Scientist: The target is an NlpC/P60 domain-containing protein from Desulfovibrionales, possibly just one domain of it. The site is a patch of strands, loops and short helical stretches, and the design is a 68-residue minibinder.

Target sequence: MPDLALLHGSPIRLWARMGIFLGLLMLGFGCGTKTVIQSVPTAPPPRQDKASPSVSEMLLAQYQVWKGVPHRLGGSDRKGVDCSGLMQAVFRDAFQLNLPRTSIEQSRLGRGVDAGEMRPGDLLYFLDKGSDHVGVLVTGRQFLHASASAGVILSDFDSYWAPRLLRVRRILDAGT

Starting design: MTEEERIKKFEELYEELKDFFKDNGWDYESRKEFWKNMPDGEFDESTEKFLKLYKEDKEEWKERKAKQ

In silico complex, binder last:
């Protein structure tokens, strides 16, 4: 409301100014007089790179939040998380989707997708060393998961993981 | 179990599942090498779980094939 950041025309300001304003003016190099009125101009043209993030970008952001968290069977927080608990947190936080607790229940969600057609956001269900395991594709070649030995990491879909893949489930189809 | 016995078990499993493998983009030689080199205990557990999941998935997979 004050136009000059410090109006000097009102009678009230006369007696209130005598000690305080002198101190503020001495401190206010450019601050107190920049005046909000001169900064009323319309916002500069938008300079944003994108209007909204892609599925890959949202999942990479989730990796940054969770990376380095150790694996813990039954875990669901940053002290420790298991494979399906990480998927619950990632899908809840990135996509506002509540996944069931276990990897096998997660492997039944959405619709089946041929492995040659998988895309970022698809759930990848594996059998690794006799145990079920789940992750989410982040790029065309990397997936996010909670590794039993390494905690939350991005792994390449390479010659180790590719033959262990048993299901690809697409949850982020129409409307999500 | 010998490498030869492991390969034979893989060939029997692959023959039952070959069309499912093809539709999932799995190369036969890659799968053969994977199971050939797997430790014995892991091979048996993986084989049993693989067969169970195939039985759960085969009707949905057949339906997906029919739409293509």
């Amino acid at each position: 409301m004050p136009d000059l950041a410090l109006l000097h025309g009102s009678p009230i300001r006369l007696w209130a100014r005598m000690g305080i304003f002198l101190g503020l003016l001495m401190l206010g190099f450019g601050c107190g007089t920049k005046t909000v009125i001169q900064s009323v101009p319309t916002a500069p043209p938008p300079r944003q790179d994108k209007a909204s993030p892609s599925v890959s970008e949202m999942l990479l952001a989730q990796y940054q939040v969770w990376k380095g968290v150790p694996h813990r069977l039954g875990g669901s927080d940053r002290k420790g998380v298991d494979c399906s608990g990480l998927m619950q947190a990632v899908f809840r936080d990135a996509f506002q989707l509540n996944l069931p607790r276990t990897s096998i229940e997660q492997s039944r969600l959405g619709r089946g997708v041929d492995a040659g057609e998988m895309r970022p956001g698809d759930l990848l269900y594996f059998l690794d060393k006799g145990s079920d395991h789940v992750g989410v594709l982040v790029t065309g070649r990397q997936f996010l998961h909670a590794s039993a030995s390494a905690g939350v990491i991005l792994s390449d879909f390479d010659s180790y993981w590719a033959p262990r893949l048993l299901r690809v489930r697409r949850i982020l189809d129409a409307g999500t | 179990m010998t490498e030869e016995e492991r390969i034979k078990k893989f060939e029997e499993l692959y023959e039952e599942l070959k069309d499912f493998f093809k539709d999932n983009g799995w190369d036969y030689e890659s799968r053969k090498e994977f199971w050939k080199n797997m430790p014995d205990g892991e091979f048996d557990e993986s084989t049993e779980k693989f067969l169970k999941l195939y039985k759960e998935d085969k009707e949905e997979w057949k339906e997906r094939k029919a739409k293509q």

How do they fit together?

Colleague: Every structure and verdict here comes from computational prediction, not from an experiment. The binder's third helix lies across target Y125, L127 and L166 and reaches target R108, R167, R169 and D114. Its second helix rests on target P163 and R164. Each mutant is built on the current lead, initially the starting design, and compared with it.

Scientist: What does F34D/E60W do?

Colleague: It is predicted to be severely damaging, with no reliable binding pose. Binder F34 normally packs against target P163 and R164, while E60 forms a salt bridge with target R169 and a hydrogen bond to the G112 backbone. Aspartate lacks the ring and tryptophan lacks the charge, so either could be responsible.

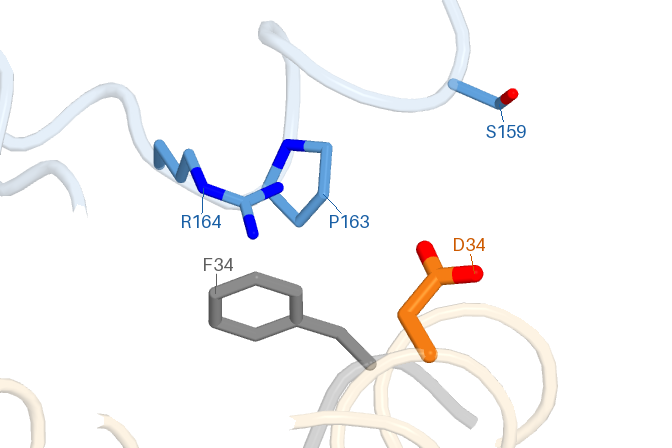
F34D near target P163 and R164, with the old side chain gray, the new one orange and target residues blue. Each close-up shows one of several predicted models, with close polar atoms joined by dashes; the text follows the consensus of the predictions, so the two can differ.

Scientist: And E45K/S46M/D57N?

Colleague: That scores far below the current lead, and the complex becomes uncertain. Binder E45 and S46 only graze the target, but D57 forms a salt bridge with target R167. Asparagine has a similar shape without the charge, making D57N a plausible culprit.

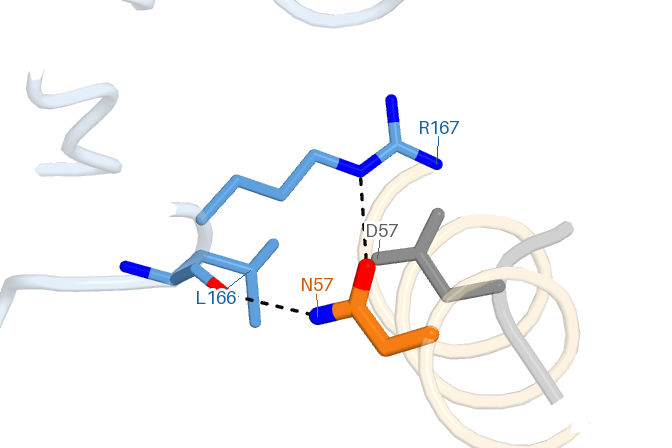
D57N beside target L166 and R167.

Scientist: What about S46M/L53V?

Colleague: It is predicted to be advantageous and becomes the current lead. Where serine skims target L127 and G130, methionine packs against L127 and L166. Valine keeps leucine's contacts with target L166 and R167 but gives up Y125. The binder shifts, bringing its K49 onto target L166 and its K52 near the like-charged target R108. Better hydrophobic packing may explain the gain, though neither mutation is tested alone.

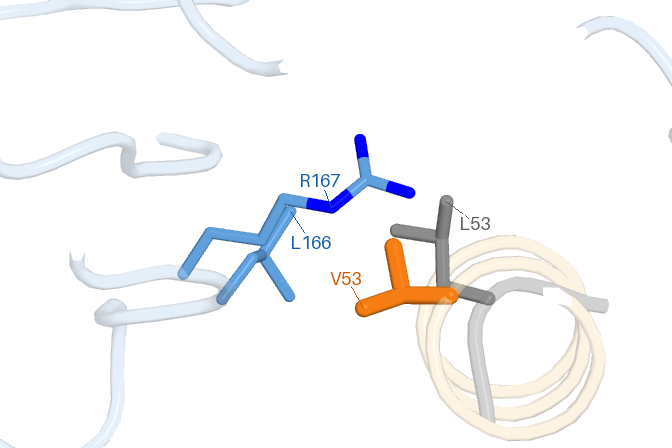
L53V with target L166 and R167.

Scientist: How does K22E/W26Y/D57N fare?

Colleague: It falls far below the current lead, with no dependable pose. Binder K22 has no lasting contact and W26 just brushes target L165. D57N again removes the charge that pairs with target R167, which strengthens the suspicion against it.

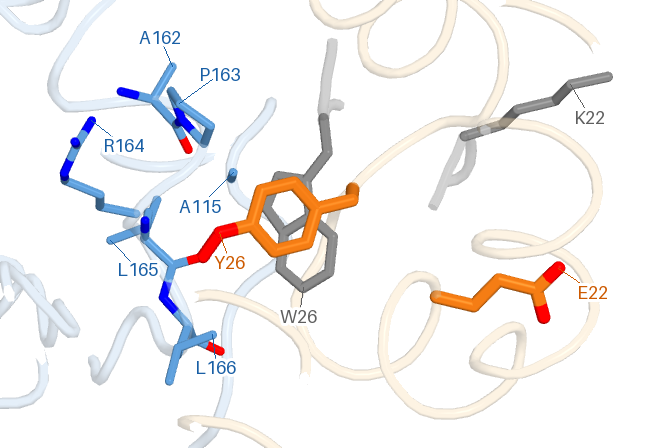
W26Y and K22E, with target A115 and the stretch from A162 to L166.

Scientist: What happens with S30L/D44F/E56F?

Colleague: The prediction is heavily damaging, and the binder cannot be placed with confidence. Its S30 and D44 make no steady contact, but E56 bridges target R108 and R167. Phenylalanine cannot balance those charges, and the added greasy surface may also be unhelpful.

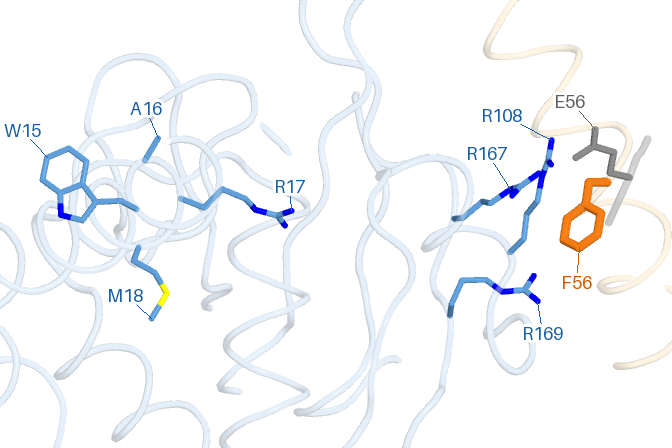
E56F with target residues including R108, R167 and R169.

Scientist: E16D/L51I/E60Q looks chemically conservative. How does it score?

Colleague: Far below the current lead. Binder positions 16 and 51 stay clear of the target. E60 packs on target R111, hydrogen bonds to the G112 backbone and pairs with R169, whereas glutamine only grazes G112 and R169. The charge probably matters, and a new salt bridge from binder K65 to target D114 in the shifted pose does not make up for the loss.

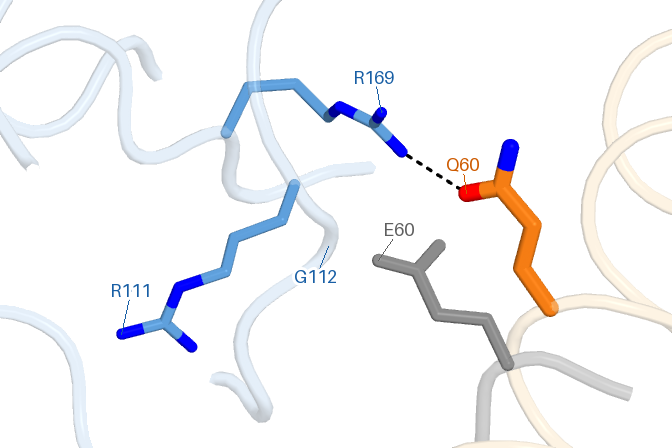
E60Q near target R111, G112 and R169.

Scientist: What about K55Y/E56F?

Colleague: It is predicted to be very damaging, leaving no credible pose. Binder K55 has no regular target partner, so the likelier cause is losing E56's salt bridges to target R108 and R167.

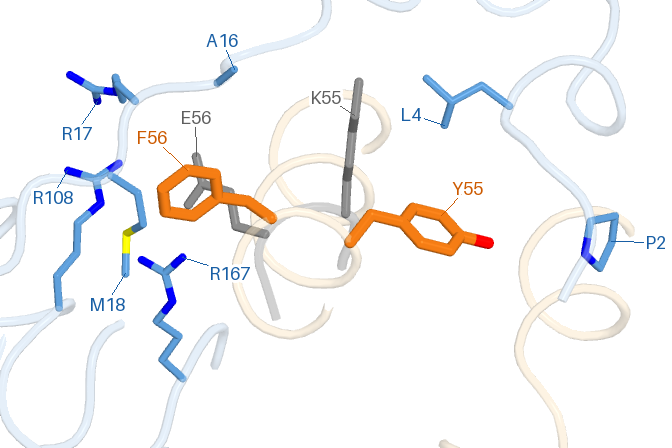
E56F and K55Y, with target residues including R108 and R167.

Scientist: And E16Y/M46I/E60A?

Colleague: This mutant scores far lower and has no trustworthy placement. Binder E16 is away from the interface, but alanine at 60 cannot pair with target R169. The shorter, branched isoleucine may also miss methionine's packing on target L127 and L166.

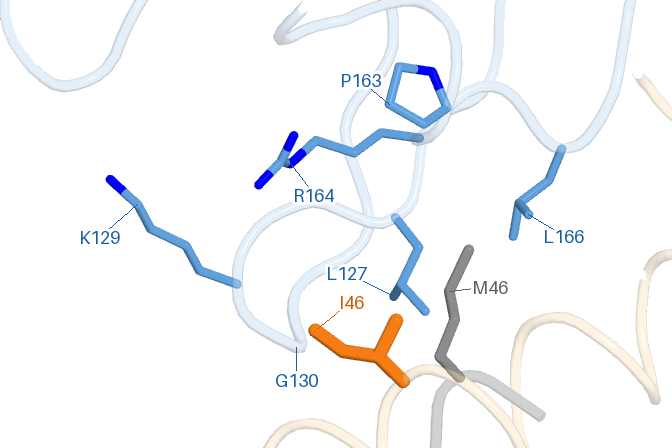
M46I with target residues including L127 and L166.

Scientist: How about D19E/K55R/E56N?

Colleague: Strongly damaging in the prediction, with the pose unresolved. The mutations at binder 19 and 55 preserve charge at positions without steady contacts. Asparagine at 56 is polar but neutral and shorter, suggesting that polarity alone does not satisfy target R108 and R167.

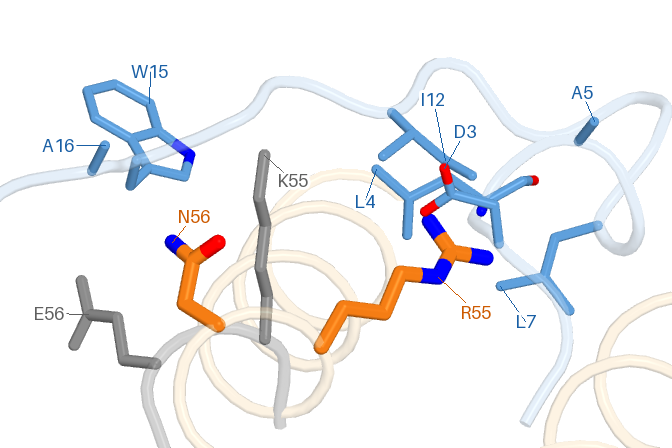
E56N and K55R, with target residues including L4, I12 and W15.

Scientist: What does V53I/R64Q give?

Colleague: A score far below the current lead. Isoleucine keeps target L166 and R167 and adds Y125, and binder E45 settles against target G130 as the pose moves. Glutamine, however, keeps only R64's hydrogen bond to the target G112 backbone, losing the packing on G112 and V113 and the salt bridge to D114. Those losses seem to outweigh the additions.

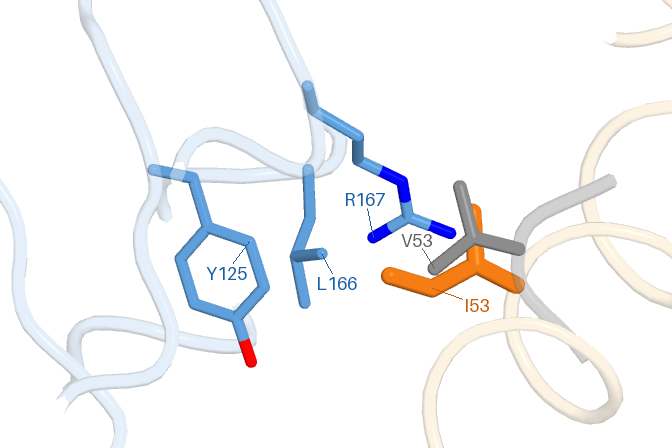
V53I against target Y125, L166 and R167.

Scientist: And F34Y/R64H?

Colleague: It is predicted to be badly damaging. The pose shifts, yet tyrosine packs on target P163 and R164 as phenylalanine does. Histidine, shorter than arginine and mostly neutral, hardly reaches target D114 and loses G112 and V113. That points toward binder position 64.

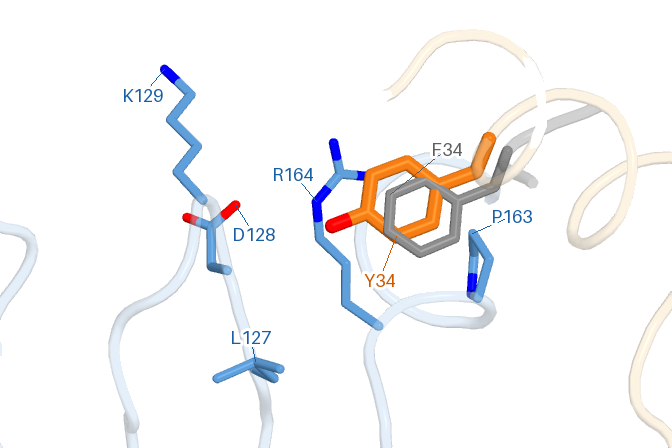
F34Y with target residues including P163 and R164.

Scientist: What about E48T/V53T/E56M?

Colleague: It scores far below the current lead, with no convincing pose. Binder E48 has no steady contact. Threonine introduces a hydroxyl where valine packs on target L166 and R167, and methionine removes the acid between target R108 and R167. Both could hurt.

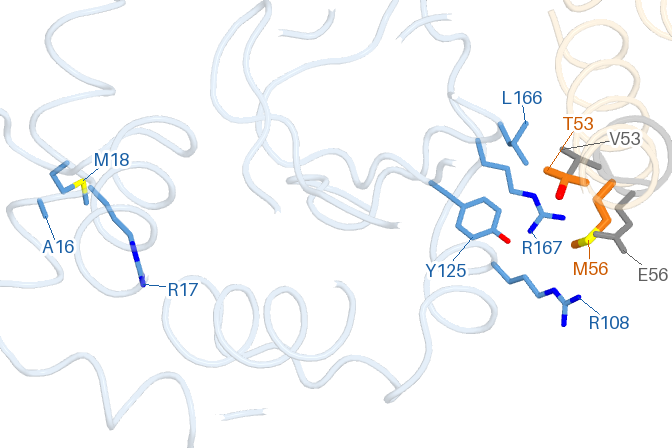
V53T and E56M, with target residues including R108, L166 and R167.

Scientist: How does D19I/E45Q/F50W compare?

Colleague: It is predicted to be tolerated, scoring about the same, so the current lead stays. In a shifted pose, tryptophan keeps phenylalanine's contact with target L166 and adds L165. Binder 45 remains peripheral and 19 remains out of contact. There seems to be room for a larger ring at 50, without evident benefit.

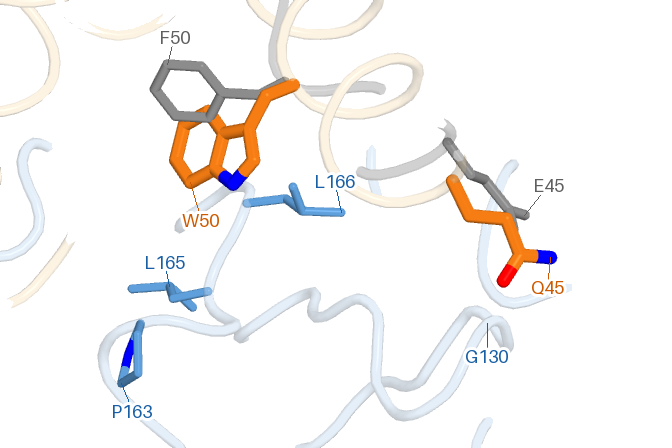
F50W and E45Q near target G130, P163, L165 and L166.

Scientist: And E16Y/E45S/V53D?

Colleague: That is predicted to be highly damaging, and no firm pose emerges. Binder E16 and E45 contribute little contact. V53D puts a charge where valine packs on target L166, which is probably costly even with target R167 nearby.

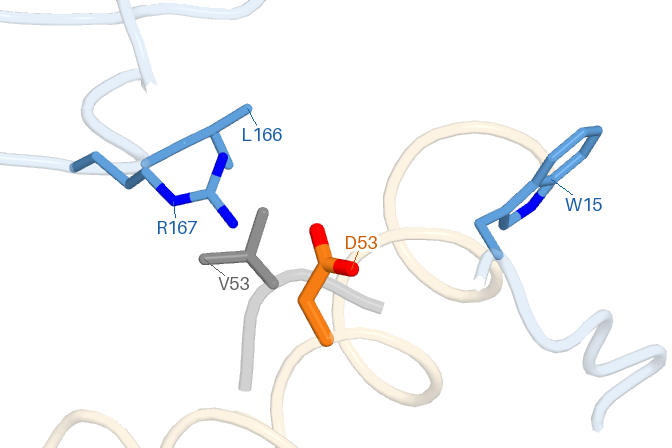
V53D with target W15, L166 and R167.

Scientist: What happens with R31L/M38L/E48K?

Colleague: It scores above the current lead and replaces it. Leucine at 31 gives up arginine's packing on target P163 and its hydrogen bonds to the A162 and P163 backbone. Binder 38 goes from no steady contact to brushing target R164, and 48 stays out of contact. The pose shifts, and binder K65 gains a salt bridge to target D114. That may help, but it also appears in the E60Q mutant, so the contacts do not fully explain the gain.

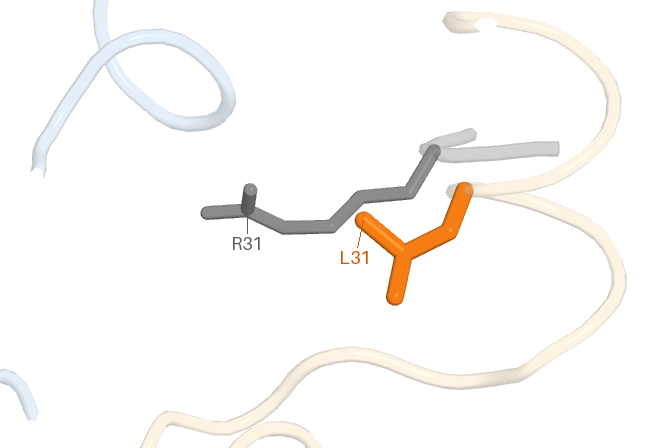
R31L, with no target residue close enough to be drawn.

Scientist: What about D27M/Q68Y?

Colleague: It scores far below the new lead. Binder 27 has no steady contact either way, and tyrosine loses Q68's faint touch on target D114 and E117. As the binder moves, its E42 leaves target K129 and its K65 loses the salt bridge to D114. The harm may therefore be indirect.

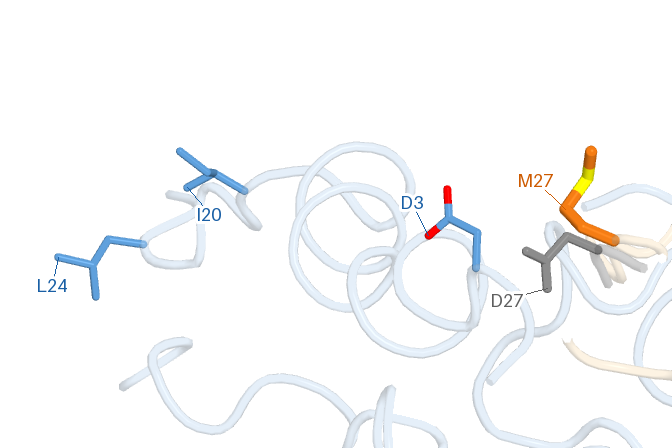
D27M with target D3, I20 and L24.

Scientist: And S30L/K65A?

Colleague: The pair is predicted to be severely damaging, with no reliable pose. Alanine cannot keep binder K65's salt bridge to target D114. S30 has no steady contact, but S30L also appears in an earlier damaging mutant, so it may share the blame.

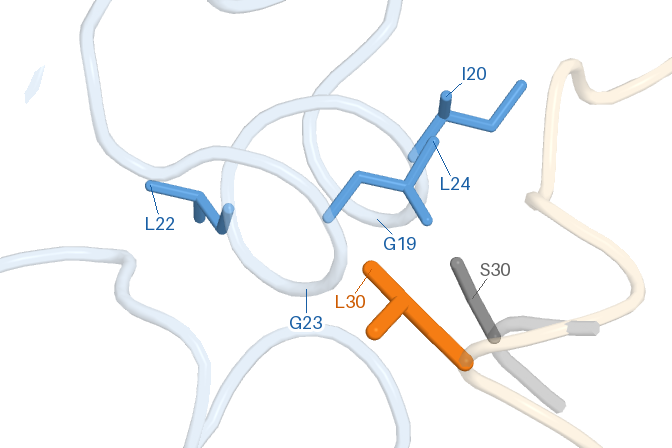
S30L with target residues including I20, L22 and L24.

Scientist: How does E45K/Y54H fare?

Colleague: It is predicted to be advantageous and becomes the current lead. Binder 45 only grazes target L127 and G130 before and after, and 54 has no steady contact with either side chain. The pose shifts, but these contacts do not explain the improvement. It does suggest that E45K is not what spoils the earlier E45K/S46M/D57N mutant.

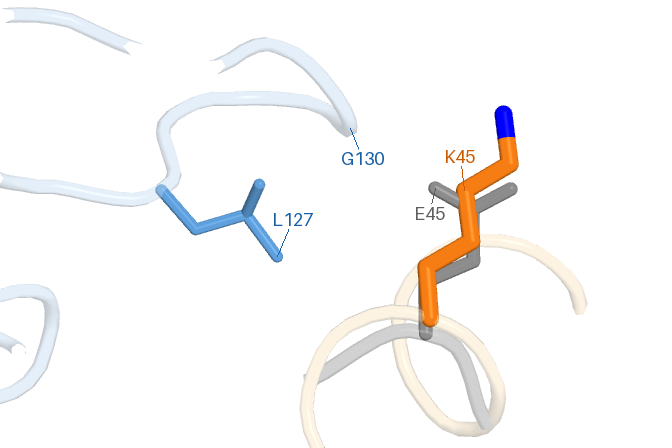
E45K near target L127 and G130.

Scientist: Which design is best overall?

Colleague: That one, which carries S46M/L53V, R31L/M38L/E48K and E45K/Y54H. It scores far above the start, and its predicted interface is confident.

Final design: MTEEERIKKFEELYEELKDFFKDNGWDYESLKEFWKNLPDGEFDKMTKKFLKVHKEDKEEWKERKAKQ

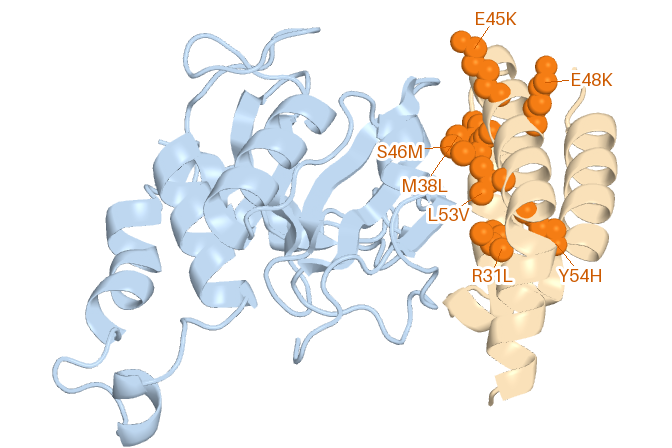
The final complex, with the target pale blue, the binder pale orange and side chains that differ from the start as orange spheres.

Scientist: So what does this target want from a binder?

Colleague: The predictions favor complementary charges beside a hydrophobic patch. Binder E56 pairs with target R108 and R167, D57 with R167, and E60 with R169. Long, positive side chains at binder 64 and 65 meet target D114, with R64 also hydrogen bonding to the G112 backbone.

For packing, they favor methionine at binder 46 on target L127, a large aromatic at 50 on target L166, and a compact hydrophobe at 53 on target L166 and R167. The ring of binder F34 covers target P163 and R164. In the final model, binder K49 also packs across target Y125, L127 and L166 and pairs with D132.

Avoid neutralizing binder 56, 57, 60, 64 or 65, or making 53 polar. Every mutant that does so scores far lower, although each carries other mutations too. Positions with little contact also deserve care, because changing them can move the whole modelled pose.